Biochemist: The target is Helicobacter pylori acetate kinase: MEILVLNLGSSSIKFKLFDMKENKPLASGLAEKIGEEIGQLKIKSHLHHNDQELKEKLVIKDHASGLLMIRENLTKMGIIKDFNQIDAIGHRVVQGGINSMPQS

The starting nanobody, numbered sequentially, is: DVQLVESGGGLVQPGGSLRLSCAASGFVSSLHYMGWFRQAPGKEREFIGAIRVGGNAEYYAVSEKGRFTISRDNSKNTLYLQMNSLRPEDTAVYYCAAIKDEYVRGLTVESFDYWGQGTLVTVSS

This is the structural model for those sequences.
Amino acid sequence: MEILVLNLGSSSIKFKLFDMKENKPLASGLAEKIGEEIGQLKIKSHLHHNDQELKEKLVIKDHASGLLMIRENLTKMGIIKDFNQIDAIGHRVVQGGINSMPQS
Amino acid sequence: DVQLVESGGGLVQPGGSLRLSCAASGFVSSLHYMGWFRQAPGKEREFIGAIRVGGNAEYYAVSEKGRFTISRDNSKNTLYLQMNSLRPEDTAVYYCAAIKDEYVRGLTVESFDYWGQGTLVTVSS
């Protein structure tokens, strides 16, 4: 069971992907300069003993596009098996409640 | 088929820099990833980094601490590895490698289909 935790800024997405069975992180990263002429995506994999880090400069149109790019790259890096493997998406609220979970 | 030929290895002093090249030839349009590995004497082959062919994605082993940079010249089908701040522990045979599959599960030795014969880098005073 894998949970993606997001922190959304005005032009950024920070994330952590967590394996709830093993209670350990699988990946973390940052999409930044969203909506700007050129943005950047960084993803660190915590698979195996030898971490790997992706760095990519690309146009990130909006936060929705940024999230799709994160999920696609988690699949391509072999961190998750397919695009829909993420069981739940949690959002972190900067102030107030810490218990945010996806609505539905 | 695909052939990979590394060049640029040699003797370098600690703290020095070296740039390796890997020329790809043959059916290169089938390649989706190109990367570098190294193997020190008596050790397993280890991942250094890779790039996605036709894109801007760069992958690195975190252990290199930003000392190594991978780049590619698309017009020449050549992959480069820029190595800075070299240490005696970087002494190894450096291999160019490539993957033809678009979808991979991590960038490990088992994932790479094509390998060069390697180029020796010796870091010694």
């Amino acid at each position: 069971m894998e949970i993606l935790v997001l922190n959304l800024g005005s032009s950024s997405i920070k994330f952590k992907l967590f394996d709830m069975k093993e209670n350990k992180p699988l990946a973390s990263g940052l999409a930044e300069k969203i909506g700007e002429e050129i943005g950047q995506l960084k993803i660190k994999s915590h698979l195996h003993h030898n971490d790997q880090e992706l760095k990519e400069k690309l146009v990130i149109k909006d936060h929705a596009s940024g999230l799709l790019m994160i999920r696609e790259n988690l699949t391509k890096m072999g961190i998750i098996k397919d695009f829909n493997q993420i069981d739940a998406i949690g959002h972190r609220v900067v102030q107030g409640g810490i218990n945010s979970m996806p609505q539905s | 088929d695909v052939q990979l030929v590394e060049s640029g290895g040699g003797l370098v002093q600690p703290g020095g820099s070296l740039r390796l090249s890997c020329a790809a030839s043959g059916f290169v349009s089938s390649l989706h990833y190109m990367g570098w590995f190294r193997q020190a004497p008596g050790k397993e082959r280890e991942f250094i980094g890779a790039i996605r062919v036709g894109g801007n994605a760069e992958y690195y082993a975190v252990s290199e601490k930003g000392r190594f940079t991978i780049s590619r010249d698309n017009s020449k089908n050549t992959l480069y590895l820029q190595m800075n701040s070299l240490r005696p522990e970087d002494t190894a045979v450096y291999y160019c490698a490539a993957i033809k599959d678009e979808y991979v599960r991590g960038l490990t030795v088992e994932s790479f289909d094509y390998w060069g014969q390697g180029t020796l880098v010796t870091v010694s005073s």

Structural biologist: All structures and binding changes here are computed, and none is confirmed by measurement.

Biochemist: True or false: Y59K, in CDR2, weakens the binder.

Structural biologist: True, predicted binding is far weaker. The binder's Tyr59 rests against target Leu54 and Met77, and lysine gives no reliable docking. A charged chain probably substitutes poorly for a ring on this hydrophobic patch.

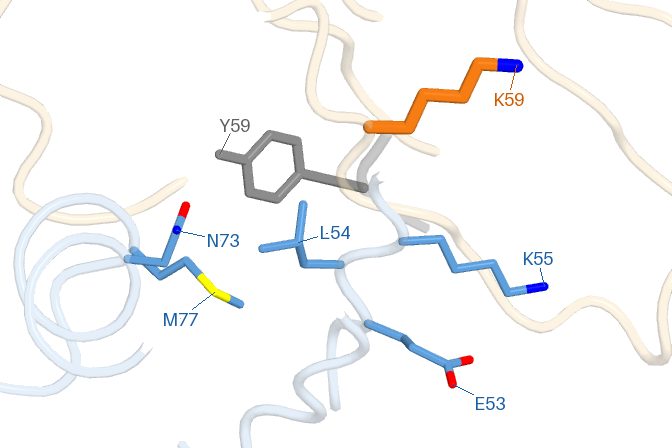
Y59K laid onto the earlier pose, with the old side chain gray, the new one orange, and target residues including Leu54 and Met77 blue. Throughout, dashed lines are the polar contacts of just the one model drawn; the text counts only contacts that most of the models share.

Biochemist: Does A57I, also in CDR2, improve affinity?

Structural biologist: No, predicted affinity drops sharply. The binder's Ala57 sits against Glu56 on a target strand, and with isoleucine the complex becomes uncertain. A branched side chain may not fit there.

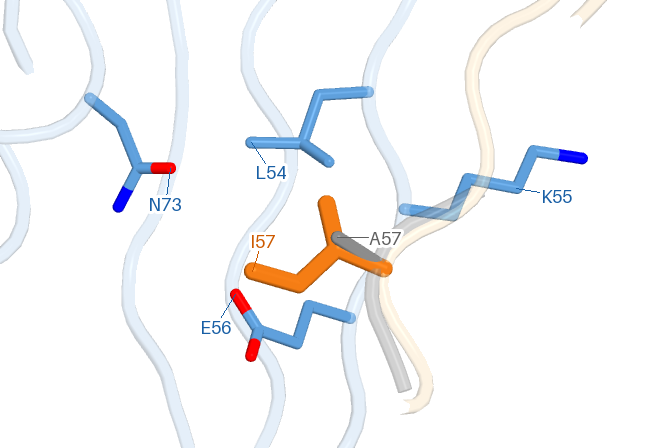
A57I laid onto the earlier pose, near target Leu54, Lys55, Glu56 and Asn73.

Biochemist: Could Y59R weaken the interaction?

Structural biologist: Yes, it is expected to weaken it greatly, and no dependable pose emerges. Like lysine, arginine brings charge to target Leu54 and Met77, which seem to prefer tyrosine's uncharged aromatic surface.

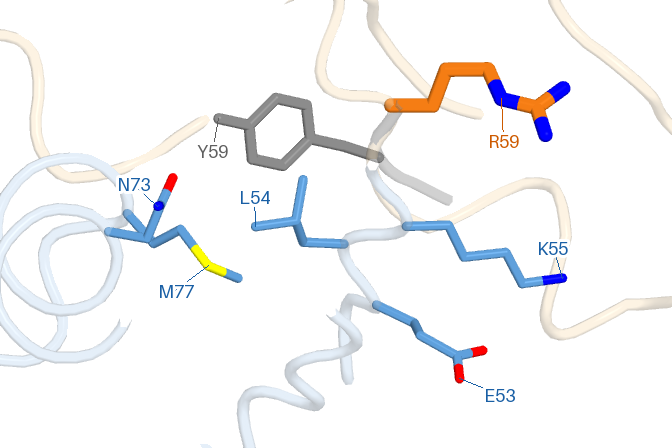
Y59R laid onto the earlier pose, near target Leu54 and Met77.

Biochemist: Is binding worse or better with Y33E, in CDR1?

Structural biologist: Far worse, by prediction. The binder's Tyr33 only grazes Lys76 on a target helix. Glutamate could in principle pair with that lysine, yet the mutant cannot be placed reliably. So slight a contact doesn't explain the loss.

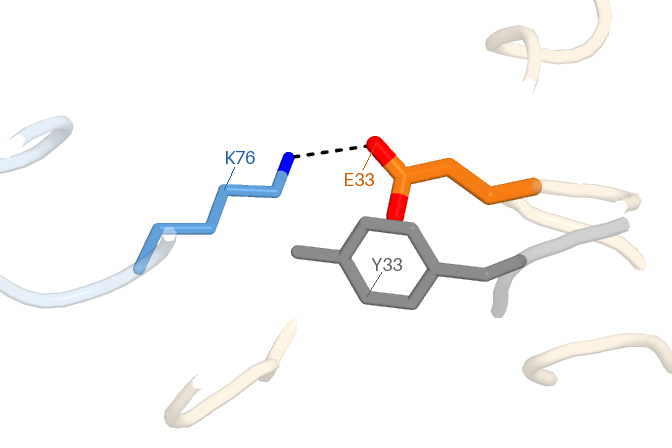
Y33E beside target Lys76.

Biochemist: Is the CDR3 mutant G106W worse at binding than the baseline?

Structural biologist: No, it is modelled as about equivalent. The binder's Gly106 brushes target Met77 and Gly78, while tryptophan lies against target loop residues Asn50 and Gly78. The ring apparently finds room without adding a benefit, so glycine stays.

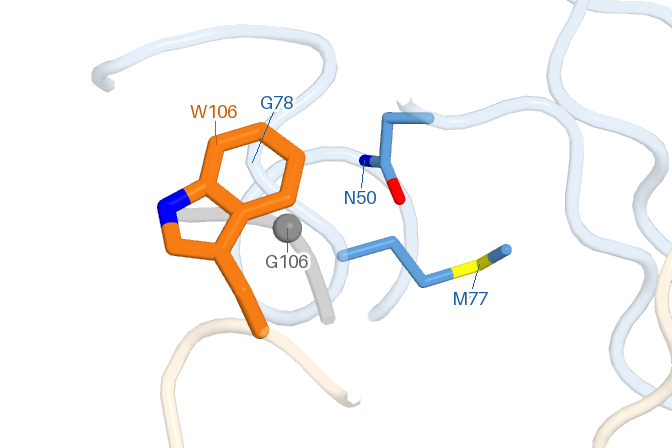
G106W with target Asn50, Met77 and Gly78.

Biochemist: Does L107Y, next along CDR3, leave binding unchanged?

Structural biologist: No, computed binding falls steeply. The binder's Leu107 hydrogen-bonds through its backbone to target Gln52, and tyrosine yields no convincing complex. It offers the same backbone groups, so perhaps its larger ring disturbs how the loop sits.

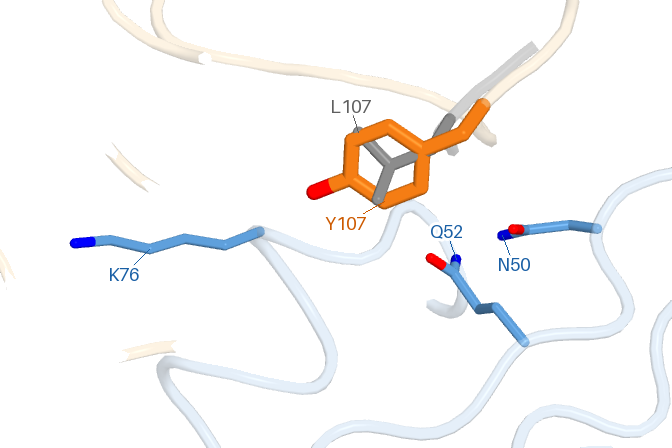
L107Y with target Asn50, Gln52 and Lys76.

Biochemist: True or false: Y33K makes the binder weaker.

Structural biologist: False, predicted binding barely shifts. Lysine gives up tyrosine's light touch on target Lys76 and finds no lasting partner, and the bond from binder Leu107 to target Gln52 also disappears. The ring thus seems dispensable, and glutamate's trouble may be its negative charge. The starting design remains the baseline.

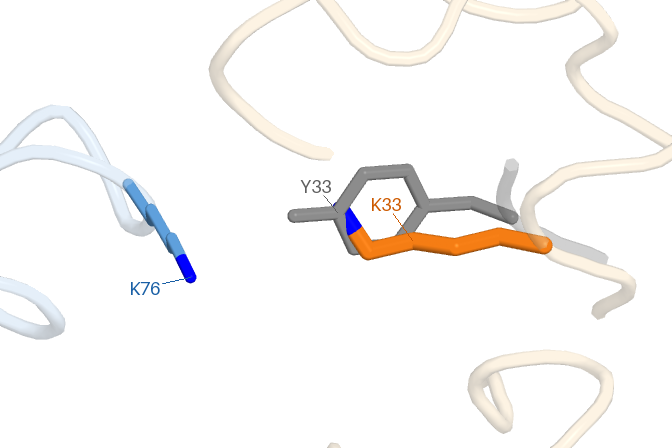
Y33K with target Lys76.

Biochemist: Does A57W improve affinity?

Structural biologist: No, modelled affinity is much lower. Alanine's fit against target Glu56 gives way to an uncertain pose. Isoleucine and tryptophan differ in shape but both add bulk, suggesting that space here is tight.

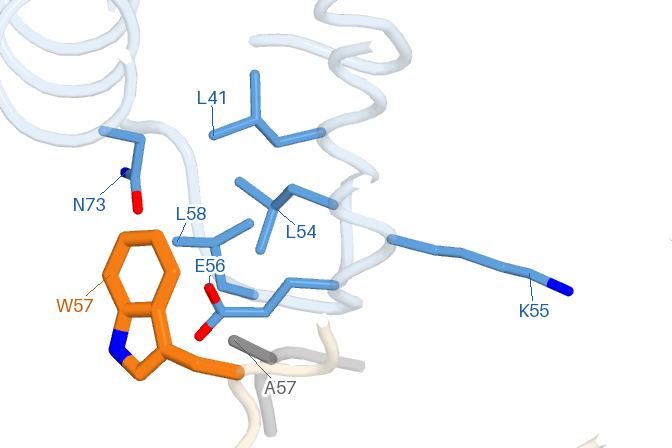
A57W among target Leu41, Leu54, Lys55, Glu56, Leu58 and Asn73.

Biochemist: Could G55S, in CDR2, weaken the interaction?

Structural biologist: Yes, the prediction is a large loss, with no trustworthy docking. The binder's Gly55 has no persistent target contact, so contacts offer no explanation. Glycine allows unusual backbone angles, which might matter in this baseline.

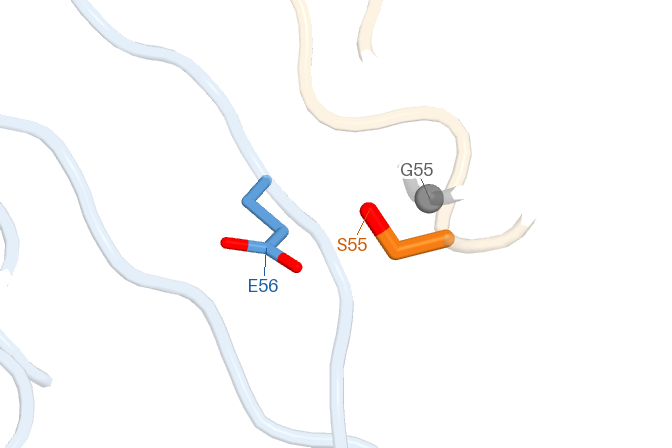
G55S with target Glu56.

Biochemist: Is binding worse or better with S111T, in CDR3?

Structural biologist: Better in the prediction, so this becomes the baseline. Neither serine nor threonine steadily touches the target. Threonine's extra methyl could help settle the loop, but that is conjecture.

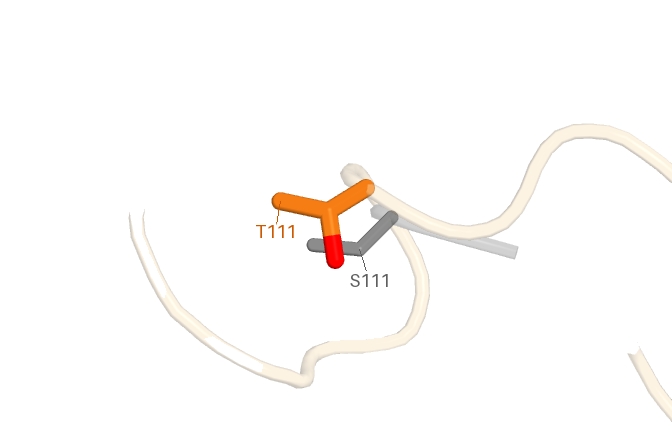
S111T, with no target residue close enough to draw.

Biochemist: With V104P added in CDR3, is the mutant worse than that baseline?

Structural biologist: No, it is predicted to bind far better, and the baseline now carries both replacements. The binder's Val104 skims target Thr75, Lys76 and Gly78, while proline skims only the first two. Its own contacts don't explain the gain. Proline restricts the backbone, so it may hold CDR3 in a shape that suits the target helix.

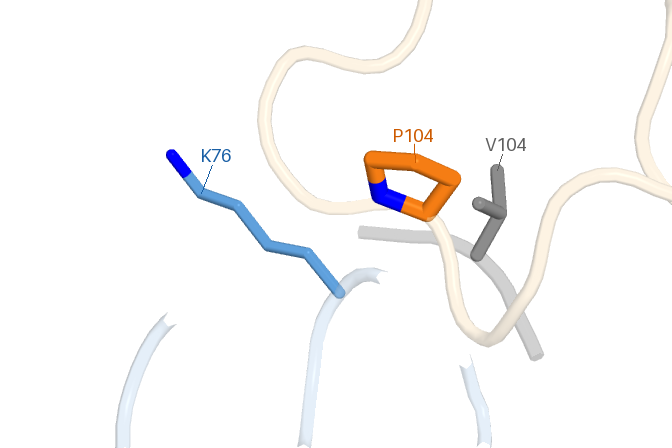
V104P beside target Lys76.

Biochemist: Does R52H, in CDR2, leave binding unchanged?

Structural biologist: No, predicted binding goes down. In this baseline, binder Arg52 forms a salt bridge with target Glu56, despite lying near the like-charged target Lys76. Histidine, shorter and mostly neutral, keeps no regular contact. Losing the bridge seems to outweigh any relief from repulsion.

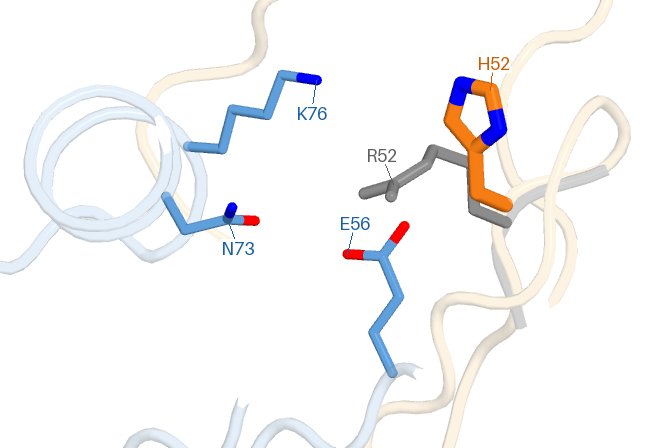
R52H with target Glu56, Asn73 and Lys76.

Biochemist: True or false: G55S weakens the current baseline.

Structural biologist: False, computed binding is about the same this time. The new serine lightly touches target Glu56. Binder Ser63 gains a hydrogen bond to target Asn50, while binder Val62 loses its packing against target Lys44. Glycine stays, but the contrast with the earlier result suggests that the CDR3 replacements make the design more tolerant here.

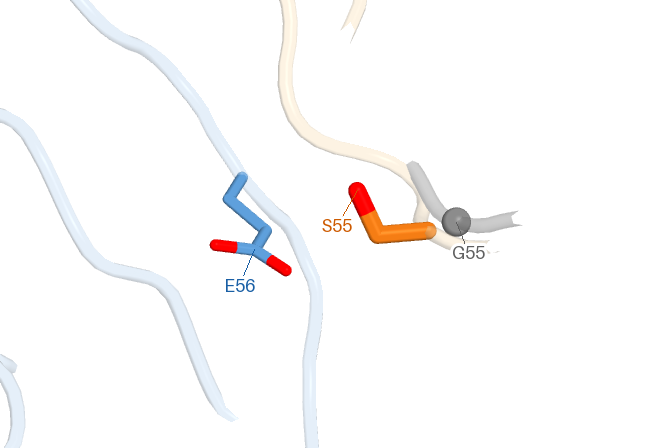
G55S beside target Glu56.

Biochemist: Does Y33P improve affinity?

Structural biologist: No, expected affinity falls a long way, and the binder's placement becomes unreliable. Losing tyrosine's faint contact with target Lys76 is an unlikely cause, since Y33K loses it too. Proline removes a backbone hydrogen-bond donor and may distort the end of CDR1.

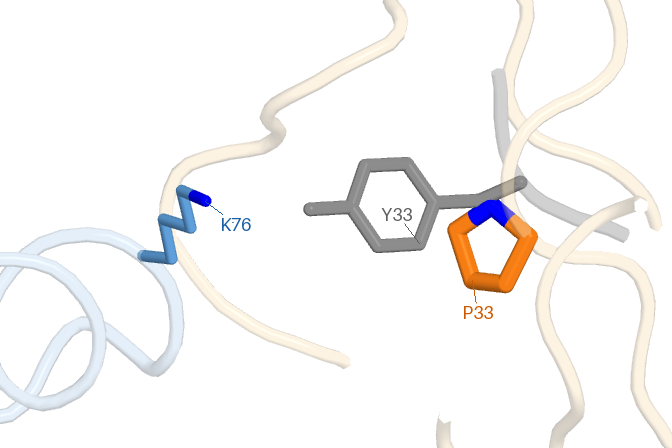
Y33P with target Lys76.

Biochemist: Could P104I weaken the interaction?

Structural biologist: Yes, it is predicted to weaken it. Isoleucine presses against target Lys76, which proline only grazes, but the neighboring binder Tyr103 loses its own packing on that lysine. With valine and isoleucine both trailing proline, loop shape seems to matter more here than direct contact.

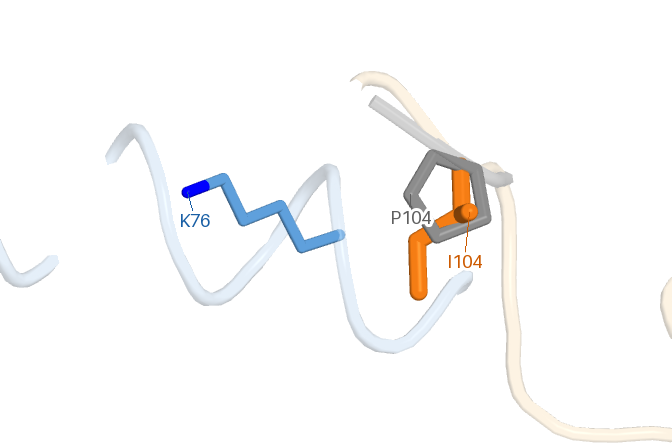
P104I beside target Lys76.

Biochemist: Is binding worse or better with G106K?

Structural biologist: Much worse, as modelled. The binder's Gly106 now shares a backbone hydrogen bond with the backbone of target Lys76, and lysine leaves no credible pose. Tryptophan is tolerated in the starting design, so size alone is a doubtful explanation. Positive charge near target Lys76 may be responsible, or the loop may now depend on glycine's flexibility.

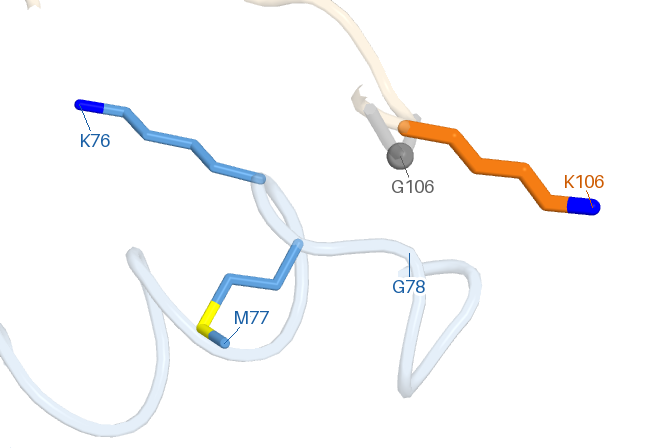
G106K with target Lys76, Met77 and Gly78.

Biochemist: Which design comes out best overall?

Structural biologist: The one carrying S111T and V104P, predicted to bind far better than the start, with a confidently modelled interface: DVQLVESGGGLVQPGGSLRLSCAASGFVSSLHYMGWFRQAPGKEREFIGAIRVGGNAEYYAVSEKGRFTISRDNSKNTLYLQMNSLRPEDTAVYYCAAIKDEYPRGLTVETFDYWGQGTLVTVSS

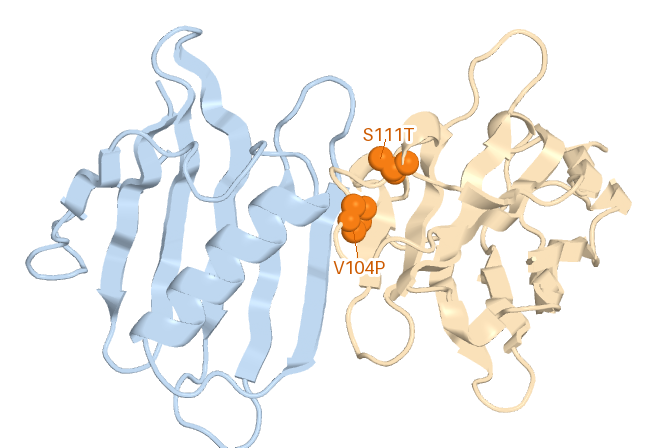
The final complex, with the target pale blue, the binder pale orange, and the side chains from V104P and S111T as orange spheres.

Biochemist: What does this target want from a binder?

Structural biologist: The predictions favor pairing with its strand. The backbones of binder Glu58, Tyr60 and Val62 bond to those of target Lys55, Glu53 and Asp51, respectively. Binder Asn56 bonds to the backbone of target Lys57, and binder Phe47 rests on target Gln52. Along this stretch, the favored binder side chains are a small one at 57, an uncharged aromatic at 59 over target Leu54 and Met77, and arginine at 52 to reach target Glu56.

They also favor a CDR3 fitted to the target helix, with binder Pro104 and Thr111 probably helping indirectly. Binder Tyr103 lies against target Glu72 and Lys76, while binder Arg105 rests on target Thr75 and bonds to the backbone of target Lys81. The backbones of binder Gly106 and Leu107 bond to target Lys76 and Gln52, respectively.

In the binder, the predictions argue against bulk at 57, positive charge at 59, histidine at 52, lysine at 106, tyrosine at 107, glutamate or proline at 33, and trading Pro104 for a branched side chain. Glycine is the safer choice at 55, where tolerance of serine depends on the rest of the design.